Student: The target is a bacterial ribbon-helix-helix domain-containing protein.

Target sequence: MPMTTKRANEMKSPVVKRSIVIAGHKTSVSLEDAFWDALKEIALLRRTTLSDLVASIDGGRNHGNLSSAIRLFVLDHYRSRPR

Starting binder: SIRETADRLRGLIAAVDPENPDQVRRVYDALAELMRLAEEQLSPEVFEEYRMAFKYALAMLREMAQGNADNYTPEEIRVLAERMNELIDAVAAQ

Predicted structure:
């Protein structure tokens, strides 16, 4: 199945291990496509690299679950509030 | 209707045991229905404001409904519920 079919009305998004370089070190994060895509979108909006964005998320924390930090960051970024 | 679906979804979220896949599946289905209604009834510009919130919530709920709730910390699950209620309120207010 093409990867783009995962974006239809029925969301199918398994957690997948991904590699990224942070401050010269290869590390891995386990994220669904939705969160991975959200990181890429946010990086584009901020005109920064994905690596730099994740480094800033990691650098603002010192506890060990980077995947959790990323998910909480994305959830906060896309908060829905009545205007 | 959006309002009827939002009311039902709020009730399901309030009662859900995140480790019960059948209960989580009901939340997933109701949120997916709300997304479908929002996409049909809101302008494309307004729906785009909520699209990512729907996508990430459905992705987490899908994993949990498959019995994989342990992929997430208790904090992530708690925050997910809070963000879903915020999303529901925002969409229903349109």
């Amino acid at each position: 199945m093409p990867m783009t079919t995962k974006r239809a009305n029925e969301m199918k998004s398994p957690v997948v291990k991904r590699s990224i370089v942070i401050a010269g070190h290869k590390t891995s994060v386990s994220l669904e496509d939705a969160f991975w895509d959200a990181l890429k979108e946010i990086a584009l909006l901020r005109r920064t690299t994905l690596s730099d964005l994740v480094a800033s998320i990691d650098g603002g924390r010192n506890h060990g679950n980077l995947s959790s930090a990323i998910r909480l960051f994305v959830l906060d970024h896309y908060r829905s509030r009545p205007r | 209707s959006i309002r009827e679906t939002a009311d039902r979804l709020r009730g399901l979220i309030a009662a859900v045991d995140p480790e019960n896949p059948d209960q989580v599946r009901r939340v997933y289905d109701a949120l997916a229905e709300l997304m479908r209604l929002a996409e049909e009834q809101l302008s494309p510009e307004v729906f785009e404001e909520y699209r990512m919130a729907f996508k990430y919530a459905l992705a987490m709920l899908r994993e949990m409904a498959q019995g994989n709730a342990d992929n997430y910390t208790p904090e992530e699950i708690r925050v997910l519920a809070e963000r879903m209620n915020e999303l529901i309120d925002a969409v229903a207010a349109q």

All structures and binding outcomes here are computed predictions, not measurements.

What happens with L58Y, R83Q and E86A?

Tutor: This mutant is predicted to bind far worse, so the starting design remains our reference, the best so far. In helix 4, binder Arg83 and Glu86 form salt bridges with target Asp76 and Arg79, respectively. Glutamine and alanine lose both, and the pose shifts. Binder position 58 has no steady target contact either way, so the missing charges are the likelier cause.

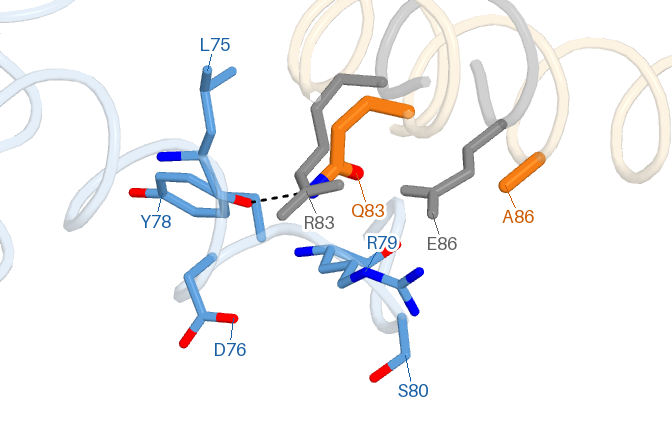
R83Q and E86A near target Leu75, Asp76 and Arg79, with old side chains gray, new ones orange and target residues blue. Here and below, any dashes link polar atoms that lie close in one sampled model; the discussion ignores those that don't recur across predictions.

Student: What about R62S and E63Q?

Tutor: Together they are predicted to strengthen binding, and this mutant becomes the reference. In helix 3, binder Arg62 only grazes a target loop, whereas Ser62 hydrogen-bonds to its backbone at Met11 and Lys12. Binder Glu63 rests against target Pro14, whereas Gln63 bonds to the backbone of Lys12 and Ser13 and contacts Val15. Binder Ala59 and Gln66 also gain hydrogen bonds to this loop. Glutamine, unlike glutamate, can both donate and accept hydrogen bonds, which plausibly suits exposed backbone, though neither change is tested alone.

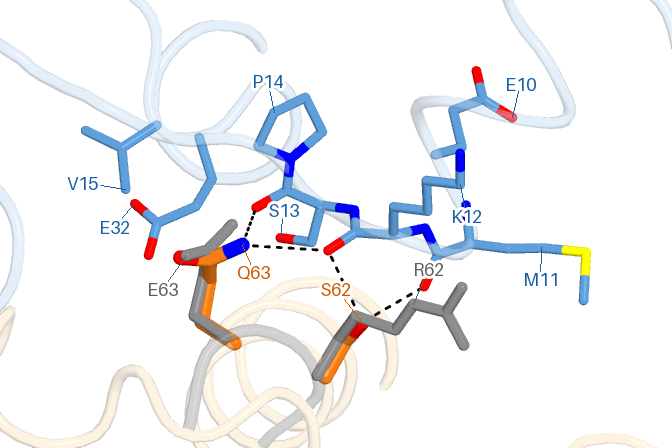
R62S and E63Q beside target Met11, Lys12, Ser13 and Val15.

Student: How do A59S and E76Y fare?

Tutor: The mutant is expected to be a much weaker binder. In the reference, binder Ala59 lies against target Glu32, while binder Glu76 hydrogen-bonds to target Ser68 and pairs with Arg71. Larger side chains might crowd either site, but the mutant cannot be placed reliably, so its contacts are unknown.

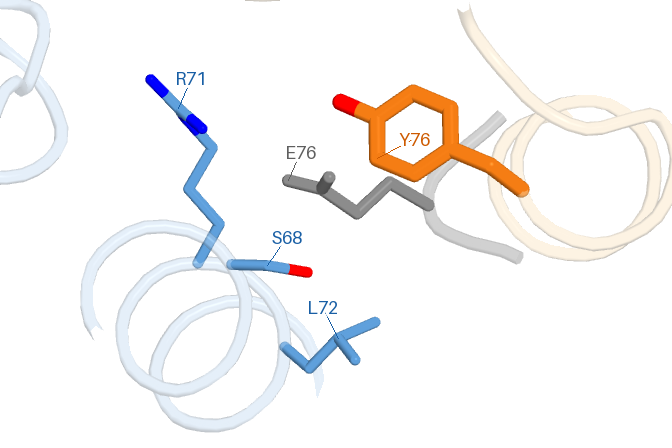
E76Y overlaid on the reference pose, near target Ser68, Arg71 and Leu72.

Student: And R83W with A93I?

Tutor: Binding is predicted to be far weaker. Binder Trp83 lies against target Leu75, Tyr78 and Arg79, but lacks arginine's salt bridge to Asp76 and its hydrogen bond to the Leu75 backbone. Binder Tyr50 and Met52 lose contacts too, suggesting that the bulky ring disturbs the fit. Binder position 93 gives up only a faint contact with target Pro82.

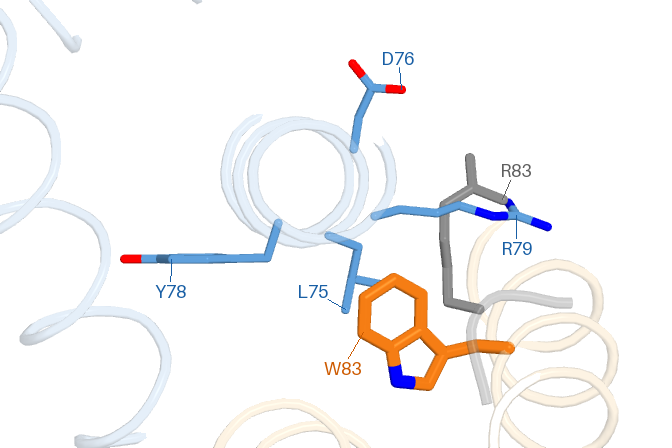
R83W among target Leu75, Asp76, Tyr78 and Arg79.

Student: What do Q63D and V79F do?

Tutor: They are predicted to weaken binding greatly. Binder Asp63 loses glutamine's hydrogen bonds to the target loop and puts a negative charge near target Glu32, probably causing repulsion. Binder Phe79 keeps valine's contacts with target Leu72 and Leu75 and reaches Asp76, but nearby binder Glu76 and Arg83 lose hydrogen bonds, so its bulk may contribute.

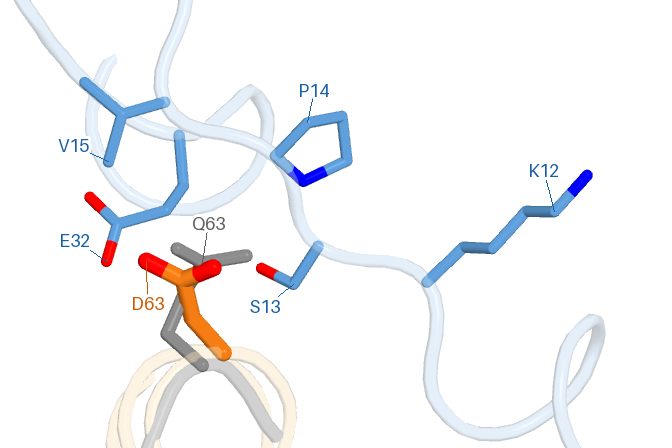
Q63D near target Lys12, Ser13 and Glu32.

Student: What comes of E49R, N71E and Y72Q?

Tutor: This mutant is predicted to bind much worse. Tyr72, in a binder loop, hydrogen-bonds to target Glu32 and leans on Arg71, while glutamine hardly reaches either. Binder Arg49 loses glutamate's salt bridge to the target's Arg83, and binder position 71 stays marginal. Hydrogen bonds to target Lys12 also disappear, so the cost may be spread across several sites.

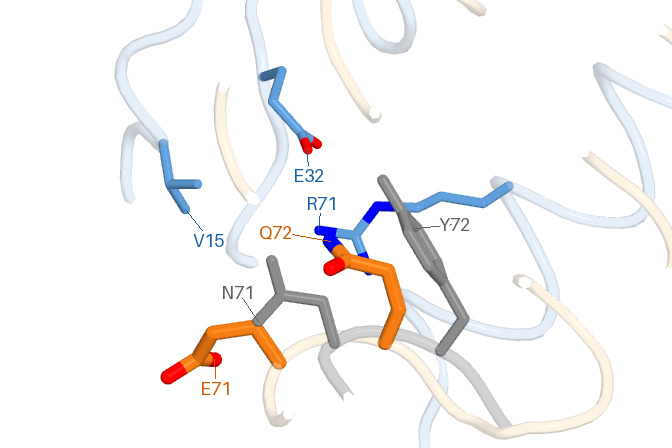
N71E and Y72Q near target Val15, Glu32 and Arg71.

Student: How about Y28L and E76D?

Tutor: Predicted binding is about the same, and the reference stays. The shorter binder Asp76 keeps the hydrogen bond to target Ser68 but loses the Arg71 salt bridge and the Leu72 contact. Binder position 28 loses a glancing contact with target Met11. The salt bridge appears dispensable, although rearranged packing around binder Tyr56 could be compensating.

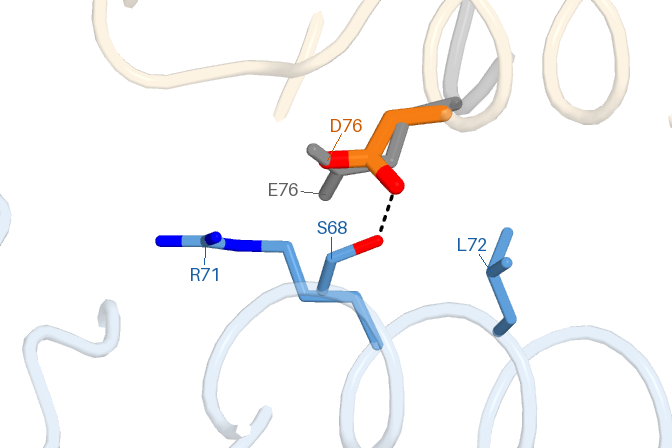
E76D beside target Ser68, Arg71 and Leu72.

Student: What happens with E49K and E86M?

Tutor: The mutant is expected to be a weaker binder. Binder Lys49 loses the salt bridge to target Arg83, and binder Met86 still touches target Arg79 but cannot pair with its charge. Binder Leu87 and Ala90 also lose contacts around target Ser80. These target arginines seem to prefer acidic partners.

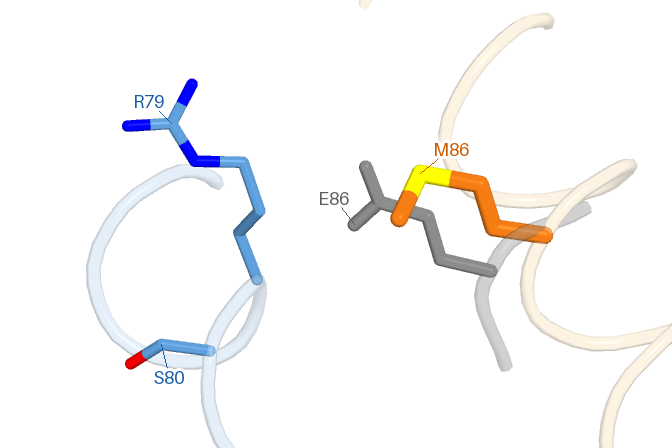
E86M beside target Arg79 and Ser80.

Student: And Q66E, T73V and L87Q?

Tutor: These are predicted to weaken binding sharply. In the reference, binder Gln66 hydrogen-bonds to the target's Lys12 backbone, binder Leu87 rests on target Ser80, and binder Thr73 brushes target Ser68. No dependable arrangement emerges for the mutant, so contacts cannot show which change matters.

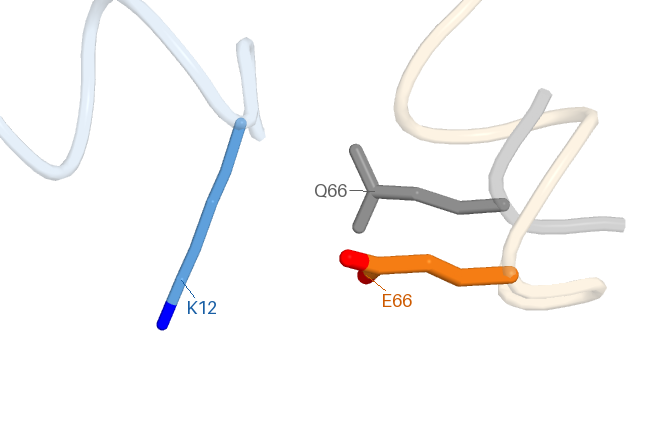
Q66E overlaid on the reference pose, beside target Lys12.

Student: What about Q63T, E75L and L87H?

Tutor: That combination is predicted to bind worse. Binder Thr63 loses glutamine's hydrogen bonds to the target loop, probably because it is too short, and binder Gln66 loses its bond there as well. Binder His87 gives up leucine's contact with target Ser80, while binder Leu75 touches target Leu72 as glutamate does.

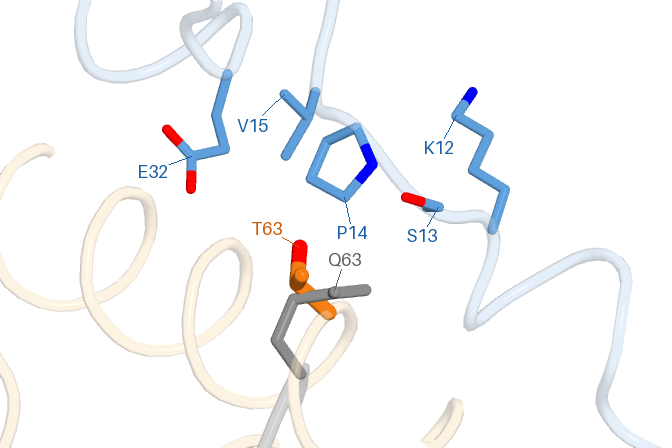
Q63T near target Lys12, Ser13, Val15 and Glu32.

Student: How do R83E and A90I fare?

Tutor: The result is expected to be a far weaker binder. Binder Glu83 removes a positive charge from beside target Arg79, but loses arginine's interactions with target Leu75 and Asp76. Binder Ala90 nestles against target Ser80, Arg81 and Pro82, whereas isoleucine makes no lasting contact, perhaps for lack of room. Either loss could matter.

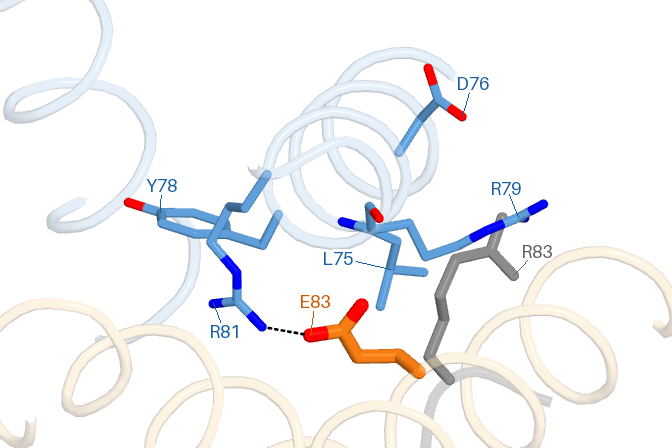
R83E near target Leu75, Asp76 and Arg79.

Student: What do E49Q and E76R do?

Tutor: They are predicted to make binding far worse. Binder Glu49 and Glu76 pair with target Arg83 and Arg71, respectively, and the changes remove both negative charges. Binder Arg76 could also repel target Arg71, but that is an inference, since the mutant has no trustworthy pose.

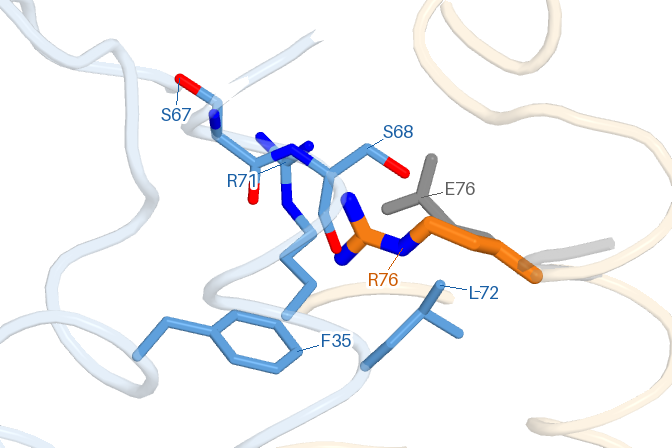
E76R overlaid on the reference pose, near target Ser68, Arg71 and Leu72.

Student: And E39R, Y50K and Y56V?

Tutor: This mutant is predicted to bind better and becomes the reference. In helix 3, binder Tyr56 contacts target Phe35, Leu75 and Tyr78, while the smaller valine sits against Ala34 and Phe35. Binder Lys50 retains little of tyrosine's contact with target Ser80, and binder position 39 stays off the interface. Valine may fit this hydrophobic patch more comfortably, but the contacts do not clearly explain the gain. Binder Arg83 even loses its hydrogen bond and salt bridge.

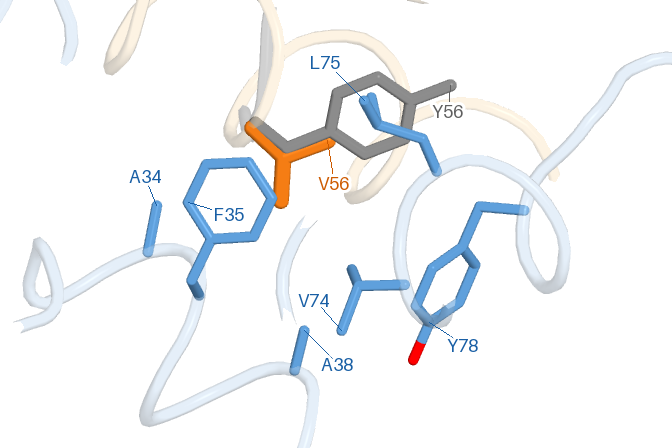
Y56V among target Ala34, Phe35, Leu75 and Tyr78.

Student: What comes of A32M, L58Q and E76L?

Tutor: Predicted binding is essentially unchanged, so these are not carried forward. Binder Leu76 gives up the hydrogen bond to target Ser68 and the salt bridge to Arg71, but lies against Arg71 and Leu72. Nonpolar packing apparently can substitute for polar contacts here. Binder positions 32 and 58 make no steady target contact before or after.

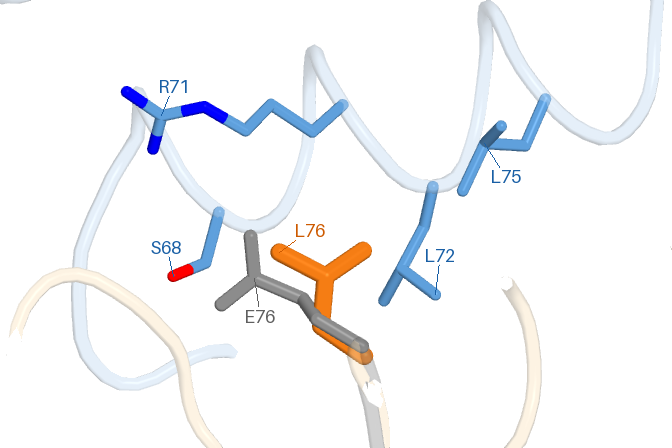
E76L beside target Ser68, Arg71 and Leu72.

Student: How about V56M and Y72R?

Tutor: The pair is predicted to weaken binding. Binder Met56 keeps valine's contacts and extends to target Val74, Leu75 and Tyr78. Binder Arg72 forms a salt bridge with target Glu32, but loses tyrosine's packing and brings a positive charge near target Arg71. Binder Ala59 also loses its backbone bond to target Ser13. The missing ring and the repulsion may outweigh the added contacts, though methionine could share the blame.

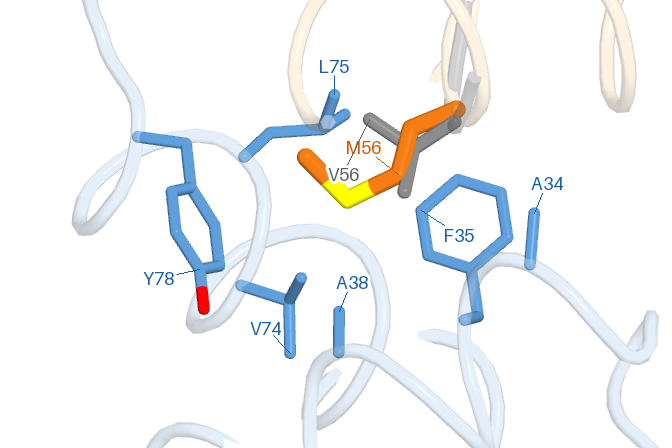
V56M among target Ala34, Phe35, Val74, Leu75 and Tyr78.

Student: What happens with V56L and S62K?

Tutor: The mutant is expected to bind about as well as the reference, which stays. Binder Leu56 adds contacts with target Val74 and Tyr78. Binder Lys62 touches target Ser13 but loses serine's backbone bonds to Glu10, Met11 and Lys12, and binder Arg51 loses its salt bridge to target Glu41. Gains and losses may cancel, or both may be small.

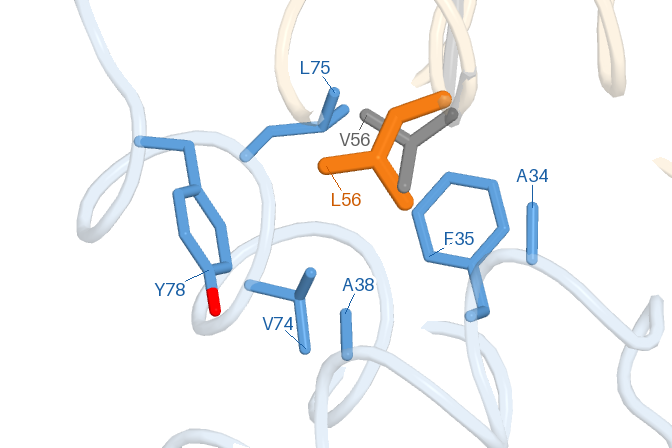
V56L near target Ala34, Phe35, Val74 and Tyr78.

Student: And R39E together with V56L and S62K?

Tutor: Again predicted binding is about level, and the reference stays. Binder Leu56 and Lys62 make the same contacts as in the previous mutant, and binder Arg83 regains its salt bridge to target Asp76. The two mutants differ only at binder position 39, off the interface, so its charge seems to matter little.

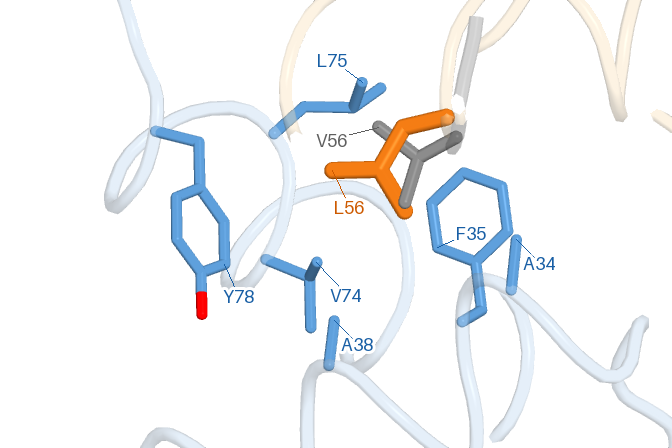
V56L beside target Ala34, Phe35, Val74 and Tyr78.

Student: Which design is best overall?

Tutor: The one carrying E39R, Y50K, Y56V, R62S and E63Q. It is predicted to bind far better than the start, with a confidently modelled interface.

Final binder: SIRETADRLRGLIAAVDPENPDQVRRVYDALAELMRLAREQLSPEVFEEKRMAFKVALAMLSQMAQGNADNYTPEEIRVLAERMNELIDAVAAQ

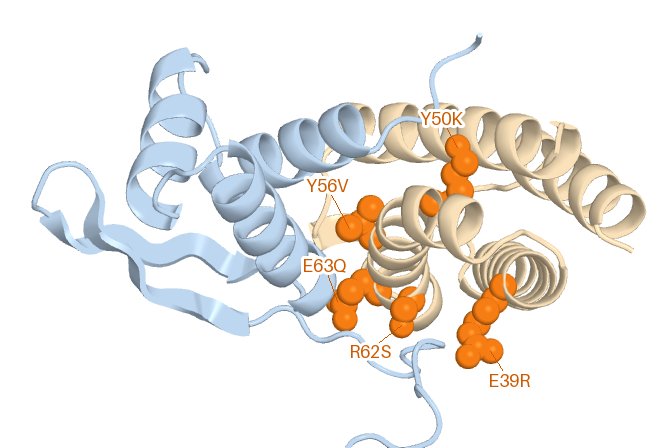
The whole final complex, with the target pale blue, the binder pale orange and side chains that differ from the start as orange spheres.

Student: So what does this target want from a binder?

Tutor: The predictions favor a hydrophobic center on binder helices 3 and 4. Binder Met52, Val56 and Met60 cover target Ala34, Phe35, Ala38 and Tyr78, while binder Val79 meets target Leu72 and Leu75. A compact aliphatic side chain suits binder position 56, with leucine apparently tolerated.

Beside that center, they favor neutral hydrogen-bonding groups, binder Ser62, Gln63 and Gln66, along the target backbone from Glu10 to Ser13, though position 62 seems more forgiving. They also favor binder Tyr72 against target Glu32 and Arg71, and keeping binder Glu49, Arg83, Glu86 and Leu87.

Binder position 76 accepts glutamate, aspartate or leucine, but tyrosine and arginine look risky there. The predictions also argue against a short or acidic side chain at binder position 63, and against placing positive charge beside target Arg71. Because the changes come in groups, each of these single-position preferences remains an inference.